Target, an EexN family lipoprotein: MKKILILVVLFLTGCDNNKTVSYWSEHPEERTDYLKKCRNGDVDRSSQNCENARISQSREKTSESFKFFENAFKN

Starting antibody Fv, with heavy (H:) and light (L:) chains numbered sequentially and target residues left unprefixed: VH: EVQLQESGTELVKPGASVKISCKASGYTFTSYYMHWVKQRPEQGLEWIGYINPKNGAAKYNEKFKVKATLTADQSSSTAYMQLNSLTSEDSAVYFCKRVHHIRPELEYWGQGTTLTVSS VL: DIELTQSPSSLSASLGGKVTITCKASQDIDGLMGWYQHKPGKGPRLLIHYSEIKAPGIPSRFRGSGSGRDYSFSISNLEGGDIATYYCLQWKNGNTFGGGTKLEIK

Predicted starting complex, target first:
Amino acid sequence: MKKILILVVLFLTGCDNNKTVSYWSEHPEERTDYLKKCRNGDVDRSSQNCENARISQSREKTSESFKFFENAFKN
Amino acid sequence: EVQLQESGTELVKPGASVKISCKASGYTFTSYYMHWVKQRPEQGLEWIGYINPKNGAAKYNEKFKVKATLTADQSSSTAYMQLNSLTSEDSAVYFCKRVHHIRPELEYWGQGTTLTVSS
Amino acid sequence: DIELTQSPSSLSASLGGKVTITCKASQDIDGLMGWYQHKPGKGPRLLIHYSEIKAPGIPSRFRGSGSGRDYSFSISNLEGGDIATYYCLQWKNGNTFGGGTKLEIK
Repeated sequence: MKKILILVVLFLTGCDNNKTVSYWSEHPEERTDYLKKCRNGDVDRSSQNCENARISQSREKTSESFKFFENAFKN
Repeated sequence: EVQLQESGTELVKPGASVKISCKASGYTFTSYYMHWVKQRPEQGLEWIGYINPKNGAAKYNEKFKVKATLTADQSSSTAYMQLNSLTSEDSAVYFCKRVHHIRPELEYWGQGTTLTVSS
Repeated sequence: DIELTQSPSSLSASLGGKVTITCKASQDIDGLMGWYQHKPGKGPRLLIHYSEIKAPGIPSRFRGSGSGRDYSFSISNLEGGDIATYYCLQWKNGNTFGGGTKLEIK
């Protein structure tokens, strides 16, 4: 009983796999869903997972701005 | 080690032109954008524009579109900024800055070039 | 063109204190903002990028936050080495610096 409760608490409090910025960039639908949890407080907004997901999204937005500029030049 | 070596202090007369250089070393010159920034003590920092050294494409702040021309020479790994029709308003420190297209943390600043326009 | 309104233009604070600087964009910039420290005789130093992500080697007492058009930057536990001018910068479309904030510490 006590060992099972400790294990369950560790699973509930420890999403122990921090995902990389690269992972979030490769899984944009999961990133969108996870960032919603970061914004509404379902997960720790300051966690490494939330930070890496935000970096991934920000890099994508920055890349889109450069792609539009570079595409305007016939390359 | 990344370095951006700018041309030294310039003293020029009103109406002249000047070409400020920014020589890059320690990285692949064509893999990063080169930005130019103007600094005056009372007016702070102003973005002039950037150039993609790989293809020569440049984007300018509208305020500087006529004043400045940005170029890059891949063979010497050097970016240039030409400033035309100089006035006292052009007296400033001019920085070149290396910028990665999506990783702002990889930026690197030159030491600055002091330009003084006086009669 | 995107304008940035940075406030205040100057600040005076005590060692160990906290200051907050704000930057308002003329349109939504999607968090594509950074914060810089500039000291005389040196190039500007990037402190925060993507609104709230610390650059490498930047202490946790430097913090950024915000979204949309409204952004803030704070320095806690102020040290003498924090005397500088601070700027916000957006890169959503071209670049724009804020007007700057001169920080003095008494």

All structures and binding outcomes here come from computation, and none has been measured.

Trial 1. In the starting design, the first baseline, H:Asn52 hydrogen-bonds to Glu70, H:His101 rests against Phe66, and L:Glu52 forms salt bridges with Arg45 and Arg54. What does H:Asn52His + H:His101Tyr + L:Glu52Tyr do?

Result: Predicted affinity decreases, and the model finds no reliable pose. Losing the negative charge opposite the arginines is one plausible cause.

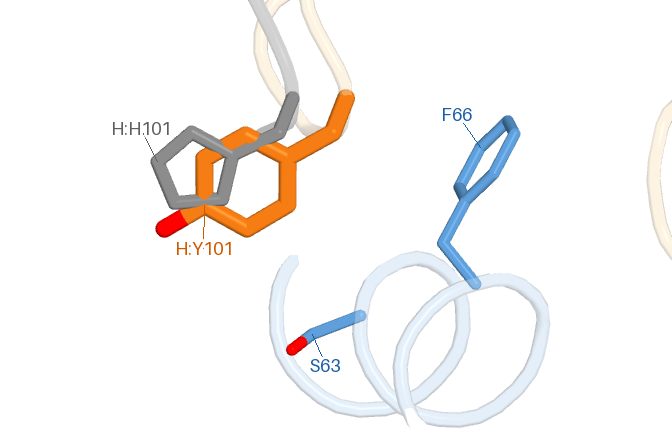
H:His101Tyr near Ser63 and Phe66, with the old side chain gray, the new one orange and target residues blue. Only one of the repeated predictions is pictured each time, with dashes for its possible hydrogen bonds; some don't hold up in repeat predictions, and the text doesn't count them.

Trial 2. H:Tyr50 lies against Phe66 and Phe69, while H:Ala58 grazes Phe69 and Phe73. L:Tyr50 contacts Ser58 and Arg59 and hydrogen-bonds to Thr62, and L:Ile53 meets Glu51 and Ile55. How does H:Tyr50His + H:Ala58Arg + L:Tyr50His + L:Ile53Ala fare?

Result: Predicted binding is greatly reduced, with no dependable pose. Shrinking both tyrosines and the isoleucine probably removes too much packing surface.

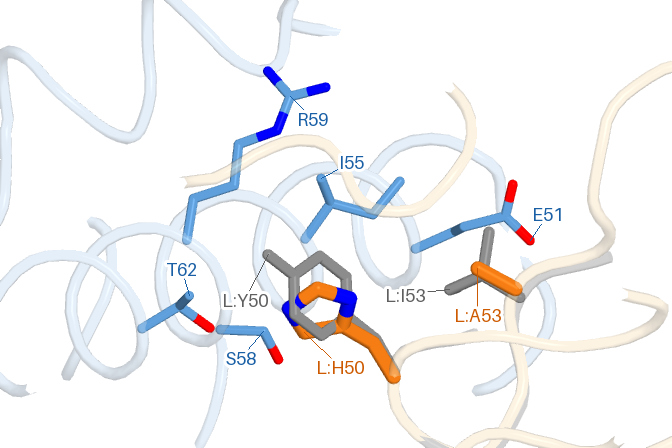
L:Tyr50His and L:Ile53Ala overlaid on the baseline pose, with Glu51, Ile55, Ser58, Arg59 and Thr62.

Trial 3. H:Ile102 sits against Arg59, Thr62 and Ser63, and H:Tyr50 against Phe66 and Phe69. What follows from H:Tyr50Arg + H:Ile102Phe?

Result: The calculation strongly disfavors the pair and cannot place the binder with confidence. Arginine may put a charge into a nonpolar patch, and phenylalanine may crowd the target helix.

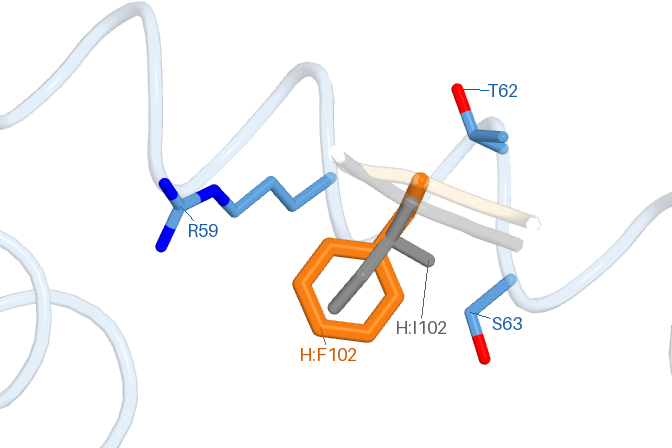
H:Ile102Phe overlaid on the baseline pose, with Arg59, Thr62 and Ser63.

Trial 4. Near H:Ile102 and its contacts with Arg59, Thr62 and Ser63, H:Glu105 forms a salt bridge with Arg59. L:Glu52 pairs with Arg45 and Arg54. What is the effect of H:Ile102Val + H:Glu105Ile + L:Glu52Pro?

Result: Predicted affinity decreases sharply, and the pose is uncertain. Both acidic partners of the target's arginines are gone, which likely matters, and proline may also distort its loop.

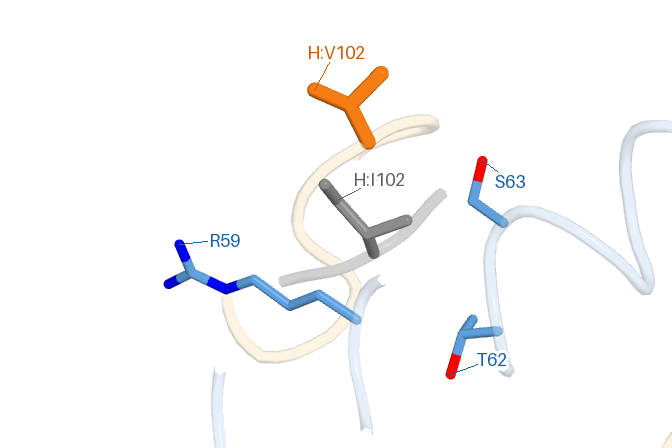
H:Ile102Val overlaid on the baseline pose, with Arg59, Thr62 and Ser63.

Trial 5. L:Ile53 touches Glu51 and Ile55, and the backbone of L:Lys92 hydrogen-bonds to Ser65. What happens with L:Ile53Leu + L:Lys92His?

Result: Predicted binding is improved, and this becomes the baseline. L:Leu53 lies against Arg54 and Ile55, and L:His92 keeps the backbone bond. L:Tyr50 gains a hydrogen bond to Gln57 and the L:Trp91 backbone one to Ser65, although the H:Glu105 salt bridge and some neighboring heavy-chain packing are lost. The light chain may seat better, but neither mutation can be credited alone.

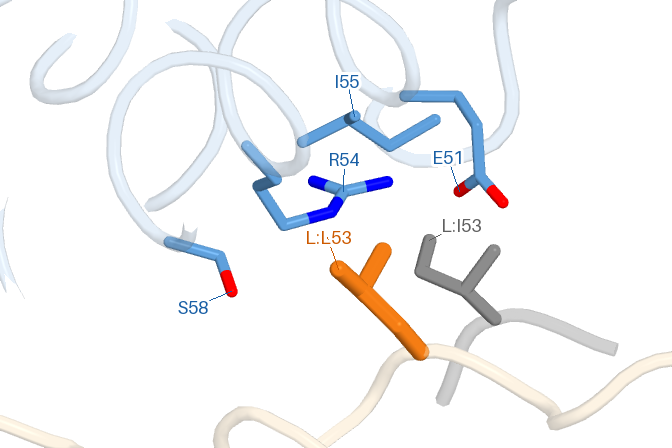
L:Ile53Leu with Glu51, Arg54, Ile55 and Ser58.

Trial 6. H:Tyr33 contacts Phe66 and hydrogen-bonds to Glu70, H:Tyr50 covers Phe66 and Phe69, and L:Asp30 forms a salt bridge with Lys61. How does H:Tyr33Lys + H:Tyr50Asn + L:Asp30Ser compare?

Result: The set is predicted to diminish binding greatly, and no convincing pose emerges. Polar side chains are probably poor substitutes for rings beside the phenylalanines, and serine cannot balance the charge of Lys61.

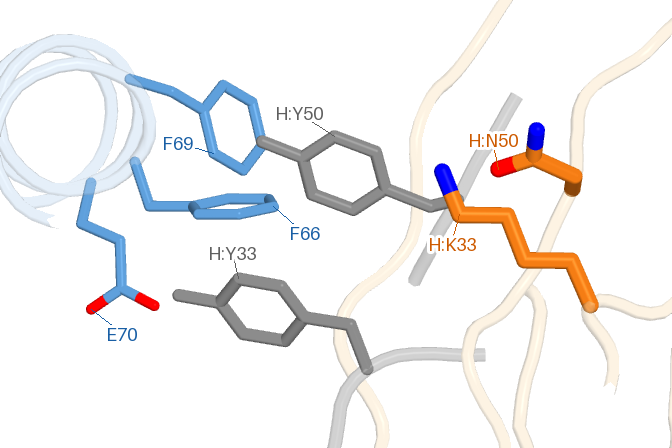
H:Tyr33Lys and H:Tyr50Asn overlaid on the baseline pose, with Phe66, Phe69 and Glu70.

Trial 7. H:Ala58 grazes Phe69 and Phe73, and H:His101 now only brushes Thr62, Ser63 and Phe66. L:Leu53 meets Arg54 and Ile55, while L:Asn95 has no steady partner. What does H:Ala58Thr + H:His101Pro + L:Leu53Ile + L:Asn95Tyr do?

Result: The combination is predicted to boost binding and becomes the baseline. L:Tyr95 reaches Phe66, which H:Tyr50 releases. H:Trp47 now meets Phe69, and H:Lys59 hydrogen-bonds to the Phe69 backbone and rests against Glu70. H:Thr58 makes no steady contact, and positions H:101 and L:53 keep their partners. The added ring is a plausible contributor, though it is not tested alone.

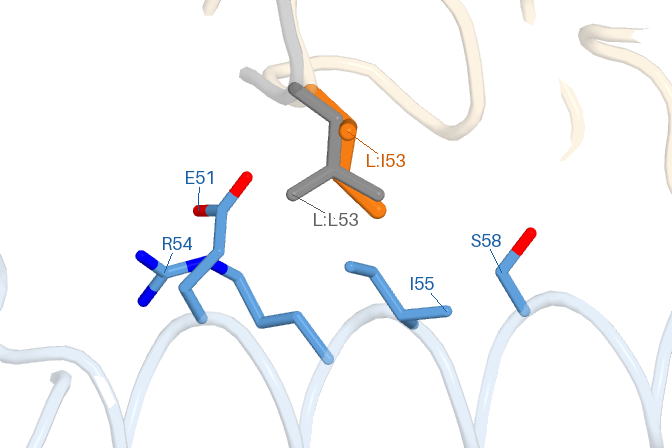
L:Leu53Ile with Glu51, Arg54, Ile55 and Ser58.

Trial 8. H:Ser31 has no steady contact, and H:Pro101 brushes Thr62, Ser63 and Phe66. The L:His92 backbone bonds to Ser65, and L:Tyr95 lies against Phe66. What comes of H:Ser31Asp + H:Pro101His + L:His92Lys + L:Tyr95Val?

Result: Predicted binding is reduced. H:His101 meets Phe66 and L:Lys92 keeps the backbone bond, but H:Asp31 and L:Val95 find no steady partner. H:Trp47 and H:Lys59 lose their recently gained contacts, suggesting that the tyrosine helps organize this patch.

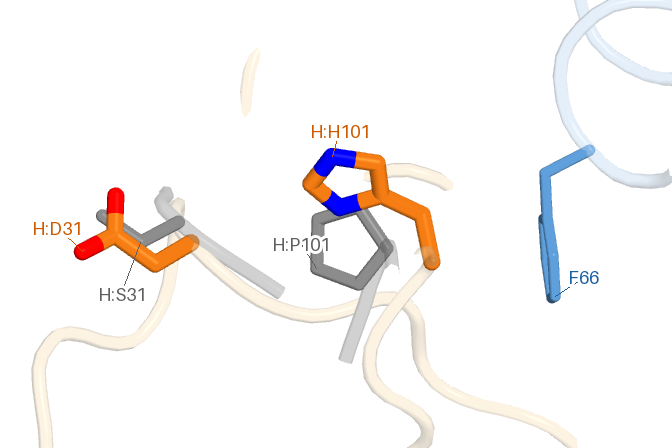
H:Pro101His and H:Ser31Asp with Phe66.

Trial 9. H:Pro101 lightly touches Thr62, Ser63 and Phe66, and H:Pro104 rests on Thr62. L:Trp91 contacts Thr62 and Phe66 and hydrogen-bonds to Thr62. Its backbone, like that of L:His92, bonds to Ser65. How does H:Pro101Trp + H:Pro104Ile + L:Trp91Asn + L:His92Leu fare?

Result: Predicted affinity decreases steeply, and the pose shifts. L:Leu92 keeps its backbone bond, but H:Trp101, H:Ile104 and L:Asn91 merely skim the target. Removing the large ring at L:91 probably leaves a gap that the bulkier heavy-chain residues do not fill.

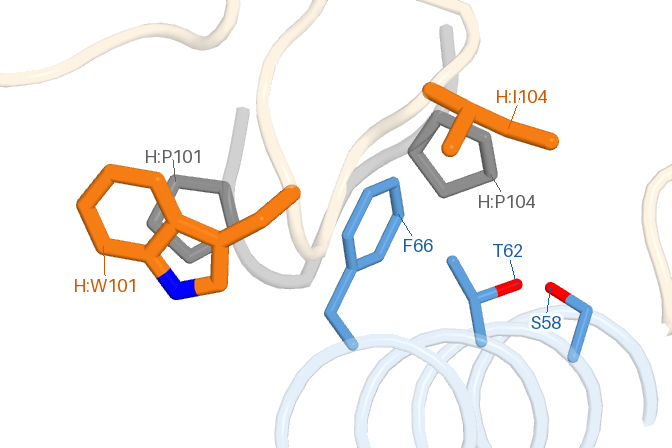
H:Pro101Trp and H:Pro104Ile with Ser58, Thr62 and Phe66.

Trial 10. H:Pro101 and H:Ile102 make light contact around Thr62 and Ser63, H:Pro104 rests on Thr62, and L:Tyr95 on Phe66. What is the effect of H:Pro101Ala + H:Ile102Glu + H:Pro104Asp + L:Tyr95His?

Result: The variant is strongly disfavored by the calculation and lacks a trustworthy pose. Despite nearby Arg59, the acids may be costly to bury, and losing both prolines may loosen the loop.

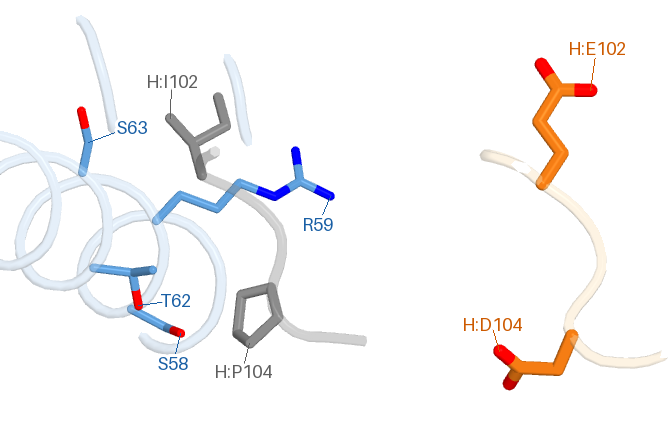
H:Pro104Asp and H:Ile102Glu overlaid on the baseline pose, with Ser58, Arg59, Thr62 and Ser63.

Trial 11. H:Ala57 grazes Glu70, and H:Arg103 lies against Arg59, close to its like charge. What does H:Ala57Leu + H:Arg103Ser do?

Result: The pair is predicted to diminish binding. H:Ser103 hydrogen-bonds to Arg59, but H:Leu57 has no steady contact, and H:Lys59 loses its bond to the Phe69 backbone and its contact with Glu70. Those losses may outweigh any relief of repulsion.

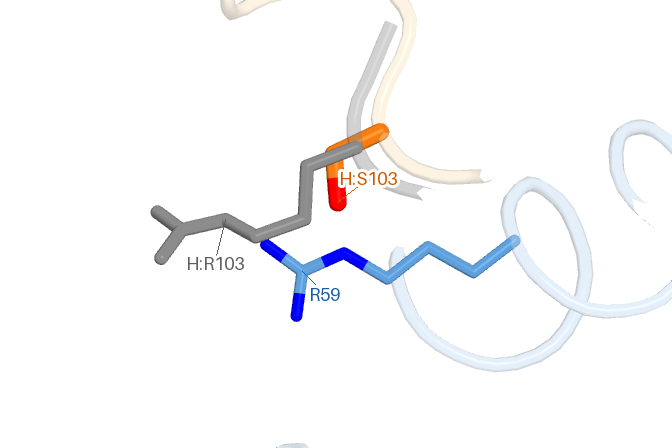
H:Arg103Ser with Arg59.

Trial 12. H:Pro101 brushes Thr62, Ser63 and Phe66, and L:Asp30 pairs with Lys61. L:Trp91 contacts Thr62 and Phe66, with hydrogen bonds to Thr62 and Ser65. What follows from H:Pro101His + L:Asp30Glu + L:Trp91Tyr?

Result: Predicted affinity increases, and the baseline takes on these mutations. L:Glu30 keeps the salt bridge, and L:Tyr91 rests on Thr62 without tryptophan's hydrogen bonds. H:His101 and H:Tyr50 now meet Phe66, while H:Val99 and L:Tyr95 leave it. The smaller ring may allow better packing around Phe66. H:Pro101His also appears in trial 8, so it does not guarantee a gain.

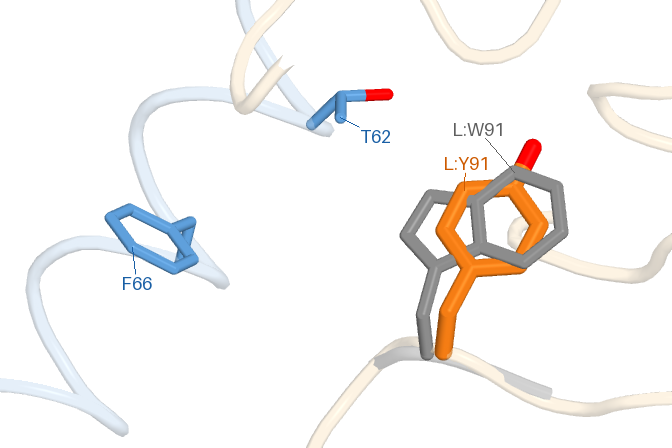
L:Trp91Tyr with Thr62 and Phe66.

Trial 13. H:Tyr50 covers Phe66 and Phe69, and H:Lys59 hydrogen-bonds to the backbone of Phe69 and Glu70. H:Arg103 lies against Arg59, and L:Tyr91 against Thr62. How does H:Tyr50Phe + H:Lys59Arg + H:Arg103Ser + L:Tyr91Phe compare?

Result: Predicted binding is much reduced. H:Phe50 and H:Arg59 retain only packing against Phe69, and L:Phe91 trades Thr62 for a backbone bond to Ser65. H:Ser103 bonds to Arg59, but L:Glu52 loses its salt bridge with Arg54. Even conservative swaps seem to disturb the fit when combined.

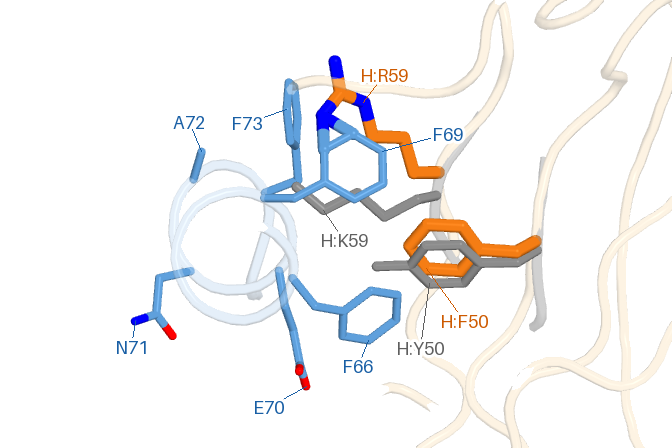
H:Lys59Arg and H:Tyr50Phe with Phe66, Phe69, Glu70, Asn71, Ala72 and Phe73.

Trial 14. H:Tyr33 contacts Phe66 and bonds to Glu70, and H:Tyr50 covers Phe66 and Phe69. H:Arg103 meets Arg59, while L:Asn93 grazes Phe68 and Phe69. What happens with H:Tyr33Lys + H:Tyr50His + H:Arg103Gly + L:Asn93Thr?

Result: Predicted affinity decreases markedly, and the binder adopts a different pose. H:Lys33 bonds to the Glu70 backbone, H:His50 and L:Thr93 only skim Phe73 and Ala72 respectively, and H:Gly103 has no steady contact. The tyrosines probably anchor the baseline orientation.

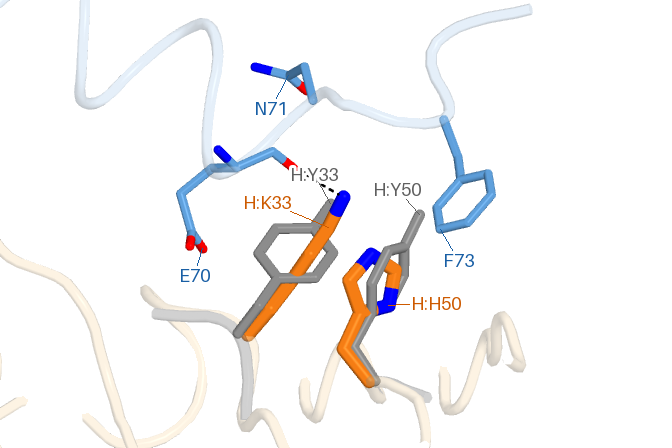
H:Tyr33Lys and H:Tyr50His with Glu70, Asn71 and Phe73, the baseline binder overlaid on the new pose.

Trial 15. H:Tyr50 rests against Phe66 and Phe69, L:Leu32 against Lys61, and L:Tyr91 against Thr62. What comes of H:Tyr50Ile + L:Leu32Tyr + L:Tyr91Phe?

Result: The calculation disfavors the set, and the pose shifts. H:Ile50 meets Phe69 and Phe73, L:Tyr32 contacts Lys61 and Ser65 and hydrogen-bonds to Glu64, and L:Phe91 moves to Ser65. Other heavy-chain residues also reach Phe73, but apparently do not make up for H:Lys59 losing its bonds to the target backbone.

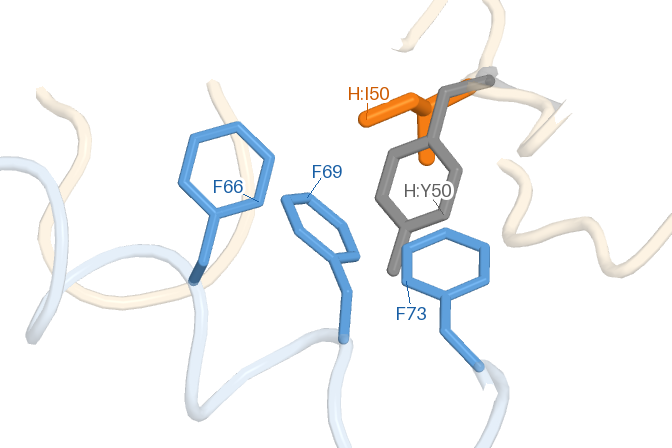
H:Tyr50Ile with Phe66, Phe69 and Phe73, the baseline binder overlaid on the new pose.

Trial 16. L:Tyr50 lies along Gln57, Ser58 and Lys61 and hydrogen-bonds to Gln57, while L:Gly94 grazes Phe69. What does L:Tyr50Ala + L:Gly94Gln do?

Result: The pair is predicted to diminish binding substantially. L:Ala50 only skims Ser58, and L:Gln94 still just grazes Phe69. H:Trp47 loses Phe69, and H:Lys59 its bonds to the target backbone. The missing ring is a likely cause, though replacing glycine may also strain its loop.

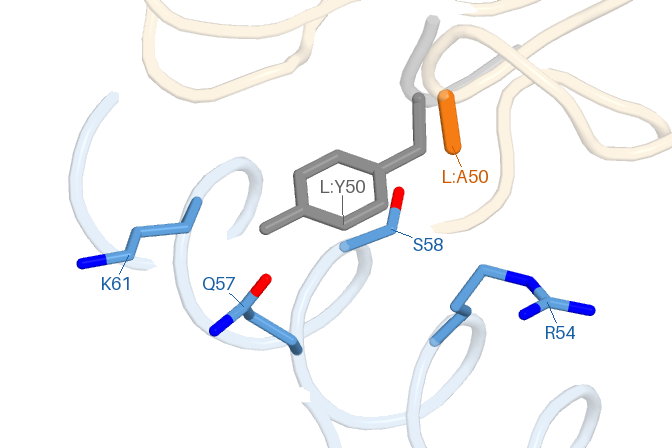
L:Tyr50Ala with Arg54, Gln57, Ser58 and Lys61.

Trial 17. H:His101 touches Phe66, L:Leu32 touches Lys61, and L:Tyr50 spans Gln57, Ser58 and Lys61. How does H:His101Phe + L:Leu32Ile + L:Tyr50Leu fare?

Result: Predicted binding is severely reduced, and the model settles on no reliable pose. Leucine offers neither tyrosine's flat face nor its hydroxyl, which may explain part of the loss.

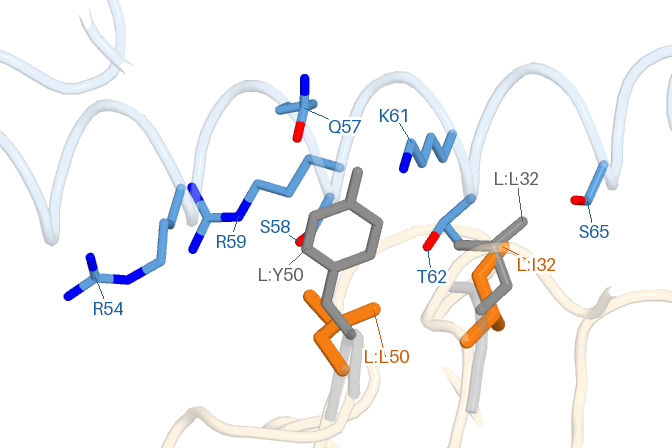
L:Tyr50Leu and L:Leu32Ile with Arg54, Gln57, Ser58, Arg59, Lys61, Thr62 and Ser65.

The best design is that of trial 12, which differs from the start by H:Ala58Thr + L:Asp30Glu + L:Trp91Tyr + L:Lys92His + L:Asn95Tyr. Its predicted binding is greatly improved over the start, and its interface is modelled with confidence.

Final sequence: VH: EVQLQESGTELVKPGASVKISCKASGYTFTSYYMHWVKQRPEQGLEWIGYINPKNGATKYNEKFKVKATLTADQSSSTAYMQLNSLTSEDSAVYFCKRVHHIRPELEYWGQGTTLTVSS VL: DIELTQSPSSLSASLGGKVTITCKASQDIEGLMGWYQHKPGKGPRLLIHYSEIKAPGIPSRFRGSGSGRDYSFSISNLEGGDIATYYCLQYHNGYTFGGGTKLEIK

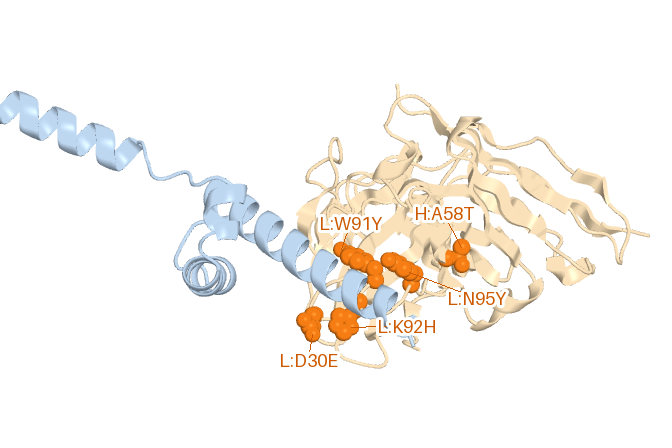
The whole final complex, with the target pale blue, the binder pale orange and side chains that differ from the start as orange spheres.

The predictions favor a binder that surrounds Phe66 and Phe69 with rings: H:Tyr33, H:Trp47, H:Tyr50, H:His101 and L:Tyr95, which ends up against Phe69. Beside them, H:Tyr33 hydrogen-bonds to Glu70, and H:Lys59 to the backbone of Phe69 and Glu70. Further along the helix, they favor tyrosine at L:50 for Gln57, Ser58 and Lys61, tyrosine at L:91 for Thr62, and compact nonpolar residues at H:102, H:104, L:32 and L:53. The target's positive charges are met by acids, with L:Glu52 at Arg54, H:Glu105 at Arg59 and L:Glu30 at Lys61.

The calculations disfavor variants that replace either Tyr50, strip away those acids, put acids at H:102 and H:104, or loosen the hold of H:Lys59. Variants that remove H:Arg103 also fare worse, despite its like-charged neighbor. Because every trial combines mutations, these preferences for individual positions remain inferences.